# Editing a minibinder against ribosomal protein uL14

The target is large ribosomal subunit protein uL14 from Pyrobaculum arsenaticum.

Target sequence: MAKRGGKRTVGVPYRFHVTPGIFMNSLVPVADNSGAKLVRVIGVVGHYSKTVHRRIPGAGVGDMVVVVVKEGKPELRRQIFRGIVVRQRRPYRRPDGTWVAFEDNAVVIVTPEGDPKGSEIHGPVAMEATLRWPTIANLASIVV

Starting binder: MERIIGGVRFRLRPRVIKVDGVPSFVYDLDITDLDNDDPERSTHLVIVMRASPDPADNLDRLRRIMYRFLRYMRNRRLRRFLLRFIRSL

All structures and outcomes here are computed predictions, untested by experiment.

## K18R, P39D and F69M

What do K18R, P39D and F69M do to the starting design? The binder's Lys18 grazes target Ser141 and Ile142, its loop residue Pro39 has no lasting contact, and its helix residue Phe69 rests on target Pro91 and Trp99.

The candidate ranks far worse, so the start remains the parent. Met69 reaches the same partners, but binder Leu45 loses target Trp99 and Val100. A flexible methionine may fill this patch less well than a ring, though the other edits could share the blame.

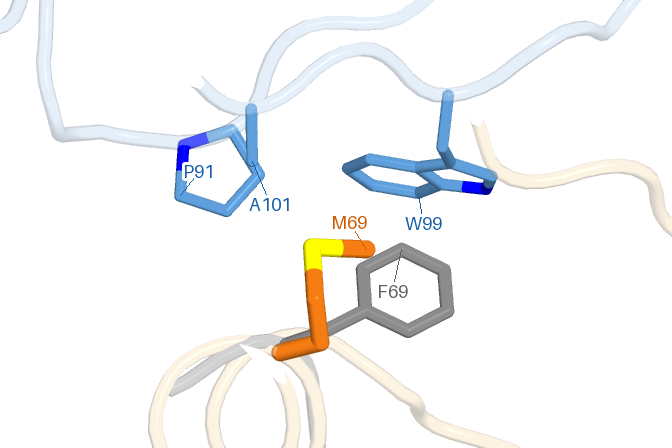
F69M beside target Pro91, Trp99 and Ala101, with the old side chain gray, the new one orange and the target blue. Throughout, dashed lines are the polar contacts of just the one model drawn; the discussion ignores those that don't recur across predictions.

## R50F

What if R50F trades a charge for a ring? Arg50, on binder strand 4, makes a backbone hydrogen bond to target Glu103 and lies near target Arg87, which is also positive.

This is a better predicted binder and becomes the parent. Phe50 keeps the backbone bond and lies against target Arg87, Asp104 and Pro124. Relief of charge repulsion and added packing probably both help.

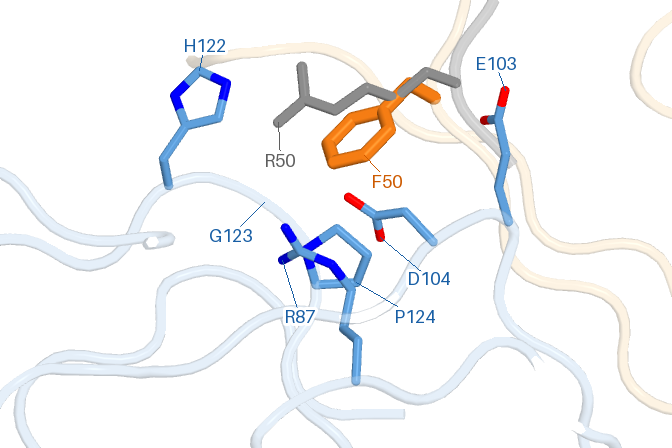
R50F with target Arg87, Glu103, Asp104 and Pro124.

## L45Y, F50I and F69N

How do L45Y, F50I and F69N fare together? Binder Leu45 touches target Trp99 and Val100, Phe50 has the contacts just described, and Phe69 covers target Pro91 and Trp99.

The candidate is inferior by the score and is dropped. Each new side chain packs against less of the target: Tyr45 keeps Trp99, Ile50 keeps Pro124 and Asn69 keeps Pro91. Thinner hydrophobic contact is a likely cause, but no single edit is isolated.

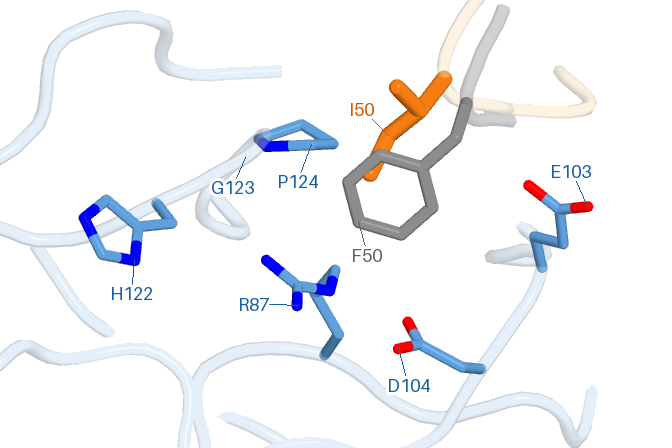
F50I with target Arg87, Glu103, Asp104 and Pro124.

## S42N and Y72V

What follows from S42N and Y72V? Ser42, on binder strand 4, has no regular partner, while Tyr72 on the helix hydrogen-bonds to target Arg90 and leans on Arg90, Pro91 and Trp99.

The pair ranks slightly worse, and the parent stays. Asn42 finds no partner either, and Val72 retains target Pro91 and Trp99 but misses Arg90. Valine's shorter reach may account for the small cost.

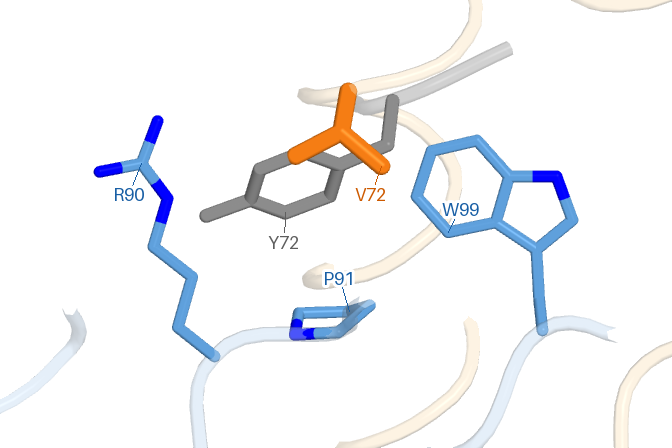
Y72V facing target Arg90, Pro91 and Trp99.

## D20N and S24W

How does the complex respond to D20N and S24W? Asp20 sits in a binder loop without lasting target contact, and Ser24, on strand 3, touches target Pro124.

The edits are predicted to stabilize the complex, and both carry forward. Asn20 hydrogen-bonds to target Glu120, while Trp24 spreads across target Arg87, Gly123 and Pro124. A neutral amide should suit a nearby glutamate better than an acid does, and an indole covers far more surface than serine. Either could supply the gain.

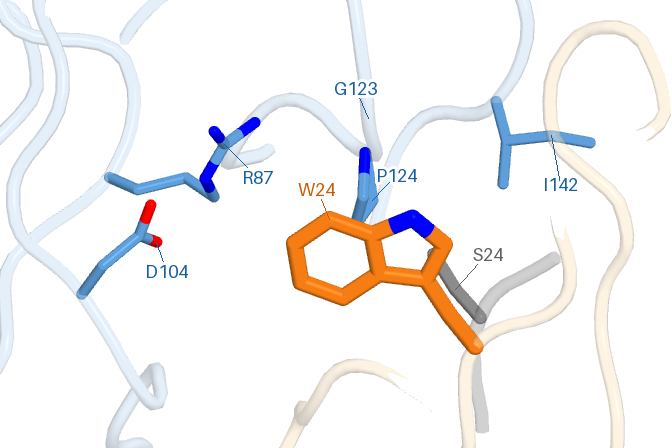
S24W among target Arg87, Asp104, Gly123, Pro124 and Ile142.

## R68I

What does R68I do on the binder's helix? Arg68 hydrogen-bonds to the backbone of target Arg89, Phe102 and Glu103, and lies against Pro91 and the like-charged Arg89.

The candidate ranks about the same, so Arg68 stays. Ile68 touches only target Pro91. Perhaps arginine's hydrogen bonds only just repay the repulsion and the cost of shedding water, which would let a well-connected residue contribute little overall.

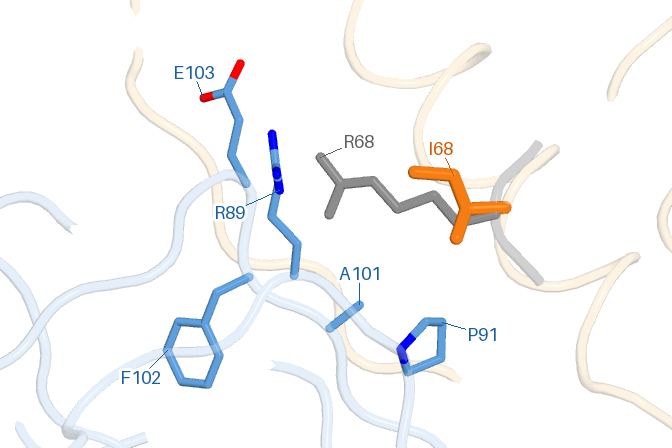
R68I near target Arg89, Pro91, Phe102 and Glu103.

## H44R, L45I and Y72V

What happens when H44R and L45I accompany Y72V? Binder His44 touches and hydrogen-bonds to target Thr98 and pairs backbones with Trp99, which binder Leu45 now only brushes. Tyr72 still bonds to target Arg90 and covers Pro91 and Trp99.

Slightly superior by the score, this becomes the parent. Arg44 keeps the backbone pairing and the packing on target Thr98, Ile45 stays marginal, and Val72 now reaches target Arg90 as well as Pro91 and Trp99. Binder Thr43 gains a bond to the backbone of target Gly97, and binder Met73 meets Trp99. Since Y72V appears in both a small loss and a small gain, the tyrosine seems dispensable.

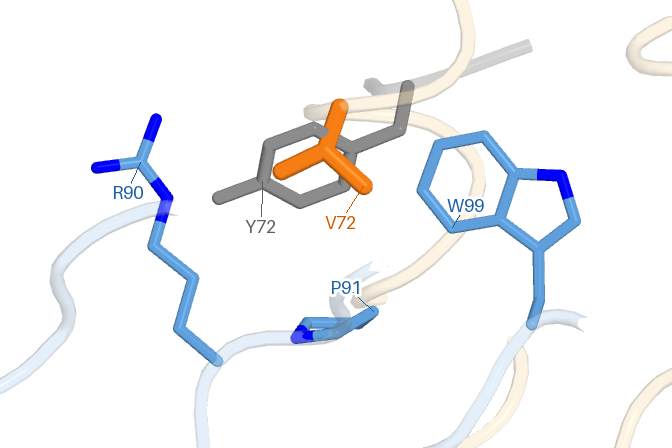
Y72V with target Arg90, Pro91 and Trp99.

## V48P

What is the effect of V48P on strand 4? Binder Val48 forms backbone hydrogen bonds with target Ala101 and Glu103, and its side chain nestles against Phe102, Pro124 and Val144.

The candidate is expected to be a far weaker binder and is set aside. Pro48 keeps the side-chain contacts, but the backbone bonds vanish. Proline has no amide hydrogen to donate and fits poorly within a sheet, so broken strand pairing is the probable cause.

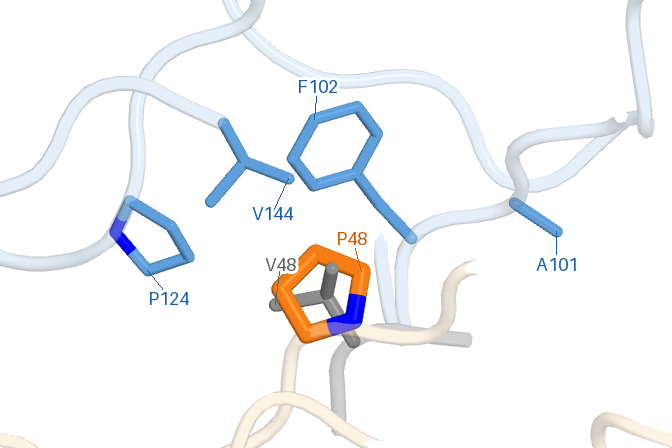
V48P against target Ala101, Phe102, Pro124 and Val144.

## I45L

Does it matter if I45L restores the binder's leucine? Ile45 only skims target Trp99.

The ranking hardly moves, and the parent keeps Ile45. Leu45 sits more fully on Trp99, and binder Val46 picks up target Val100. Either isomer apparently serves, suggesting that L45I does little for the earlier gain.

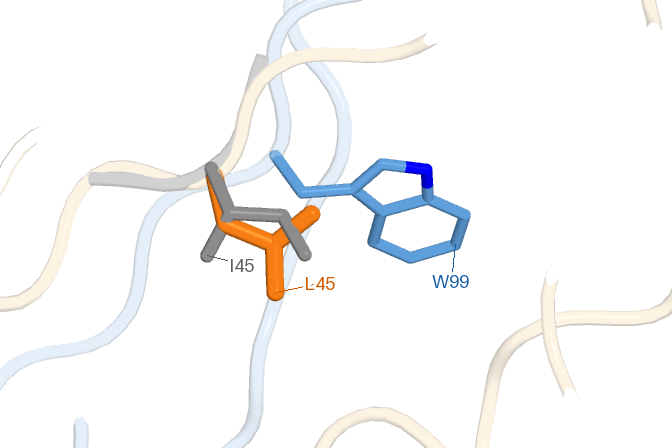
I45L next to target Trp99.

## V46M, R61N and R68F

Where do V46M, R61N and R68F lead? Binder Val46 pairs with the backbone of target Trp99 and Ala101. From the helix, Arg61 forms a salt bridge with target Glu103, and Arg68 bonds to the target backbone at Arg89, Phe102 and Glu103.

The result is a much poorer predicted binder, and the parent stands. Met46 keeps the pairing and presses on target Val100 and Val144, Asn61 scarcely reaches Glu103, and Phe68 lies on target Arg90 and Pro91 without hydrogen bonds. Because R68I is tolerated, the lost salt bridge or crowding by methionine are plausible causes, though a ring at 68 may also hurt.

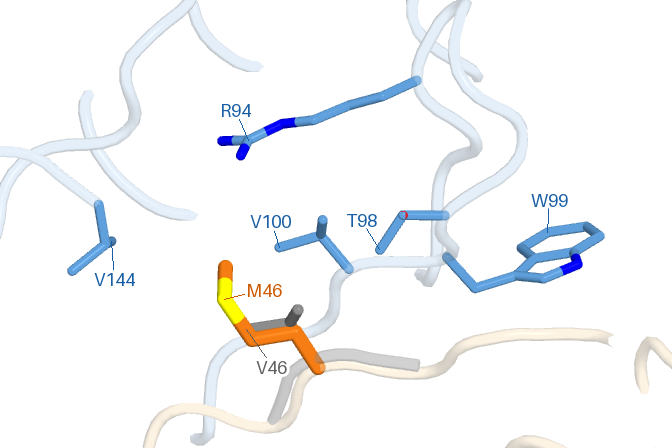
V46M among target Thr98, Trp99, Val100 and Val144.

## V19I, I45F and F69Q

What comes of V19I, I45F and F69Q? Val19, on binder strand 2, contacts target Gly123 and Ile142, Ile45 grazes target Trp99, and Phe69 spans target Pro91, Trp99, Val100 and Ala101.

This candidate ranks worse and is not kept. Ile19 adds target Pro124 and Ser141, and Phe45 settles on Trp99, but Gln69 gives up target Val100 and Ala101. Methionine, asparagine and glutamine at 69 all appear in losing candidates, which suggests that the ring matters, although each comes with other edits.

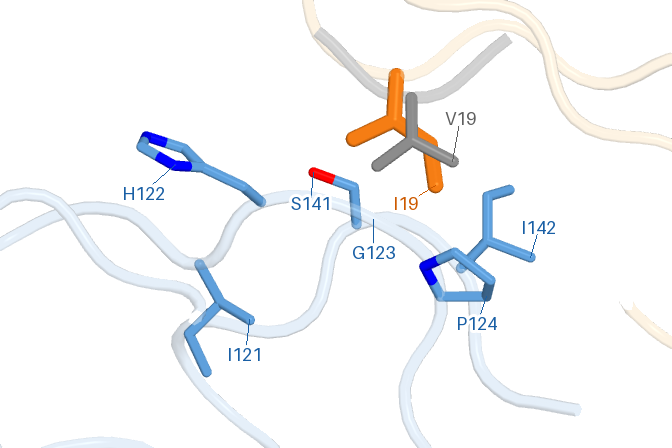
V19I alongside target Gly123, Pro124, Ser141 and Ile142.

## N20D, W24I and F50Y

How do N20D, W24I and F50Y compare with the parent? Binder Asn20 bonds to target Glu120, and Trp24 covers target Arg87, Gly123 and Pro124. Phe50 by now holds only its backbone bond to target Glu103.

These edits are predicted to destabilize the complex and are discarded. Asp20 brings a negative charge near Glu120, and Ile24 loses Arg87. Those changes may outweigh Tyr50's new hydrogen bond to target Arg87 and its contact with Pro124.

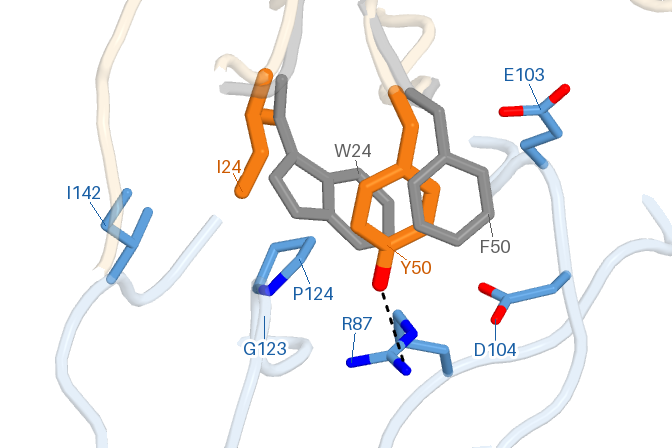
W24I and F50Y around target Arg87, Glu103, Gly123 and Pro124.

## T43E and F50R

What if T43E and F50R add charges to strand 4? Binder Thr43 bonds to the backbone of target Gly97 and touches Trp99, while Phe50 has its backbone bond to target Glu103.

The candidate is about level by the score, so the parent is unchanged. Glu43 forms a salt bridge with target Arg93 and a hydrogen bond to Trp99, and Arg50 keeps the backbone bond. Binder Asn36 and Asp38 also meet target Arg4. These gains may offset a cost of arginine, or position 50 may matter less now that Trp24 covers target Arg87.

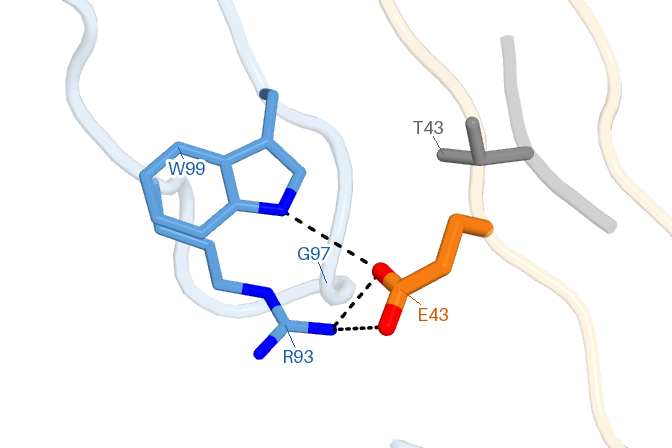
T43E near target Arg93, Gly97 and Trp99.

## I65H and R68E

How does the binder's helix take I65H and R68E? Ile65 rests on target Glu103, and Arg68 donates hydrogen bonds to the target backbone while sitting beside the positive Arg89.

The candidate is expected to be a weaker binder and goes no further. His65 keeps target Glu103 and bonds to Arg89, but Glu68 touches only Pro91 and forms no salt bridge. An acid may be less welcome than neutral isoleucine among backbone carbonyls and near Glu103, though histidine could also be responsible.

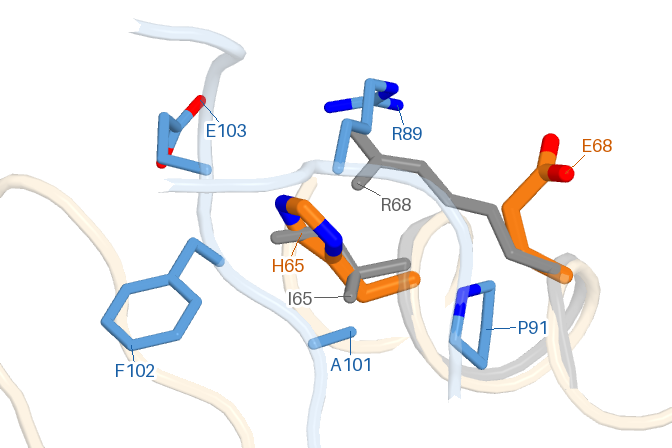
R68E and I65H with target Arg89, Pro91, Phe102 and Glu103.

## F50I

What does F50I do alone? The parent's Phe50 engages the target only through a backbone bond to Glu103.

It is about as good a predicted binder, and Phe50 stays. Ile50 makes the same bond, which needs no ring. With binder Trp24 occupying the neighboring surface, this side chain seems to matter little.

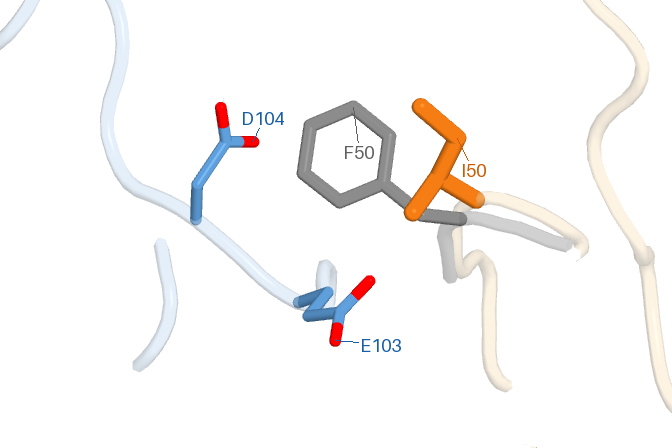
F50I beside target Glu103 and Asp104.

## The resulting design and what the target favors

The best design overall carries D20N, S24W, H44R, L45I, R50F and Y72V. It ranks far better than the start, and its interface is predicted with confidence.

Final binder: MERIIGGVRFRLRPRVIKVNGVPWFVYDLDITDLDNDDPERSTRIVIVMFASPDPADNLDRLRRIMYRFLRVMRNRRLRRFLLRFIRSL

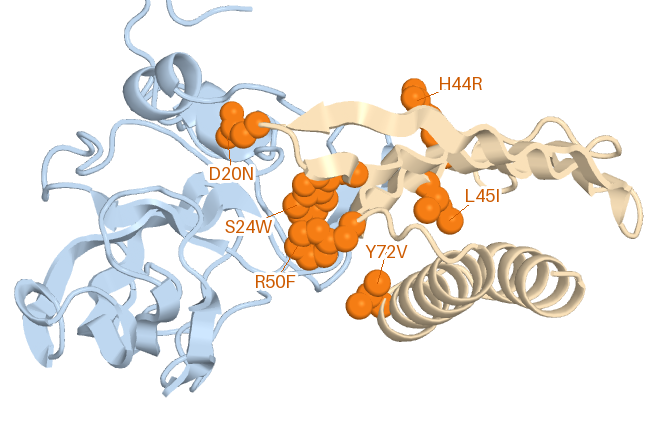
The whole complex, with the target pale blue, the binder pale orange and side chains that differ from the start as orange spheres.

Above all, the predictions favor a binder strand whose positions 44, 46 and 48 pair with the backbone of target Trp99, Ala101 and Glu103. Valine suits 46 and 48, and proline at 48 is the clearest thing to avoid.

On the helix, they favor phenylalanine at 69 over target Pro91 and Trp99, with arginine at 61 and isoleucine at 65 against target Glu103. Elsewhere they favor a large aromatic at 24 across target Arg87, Gly123 and Pro124, and a neutral amide at 20 beside Glu120. These preferences all rest on combined edits, as does the case against acids at 20 and 68 and polar residues at 69.

There is more freedom at 45, which takes leucine or isoleucine, at 68, which takes arginine or isoleucine, and at 72, which takes tyrosine or valine. At 50, phenylalanine is favored over arginine while position 24 is small, but the choice appears to loosen once Trp24 is present.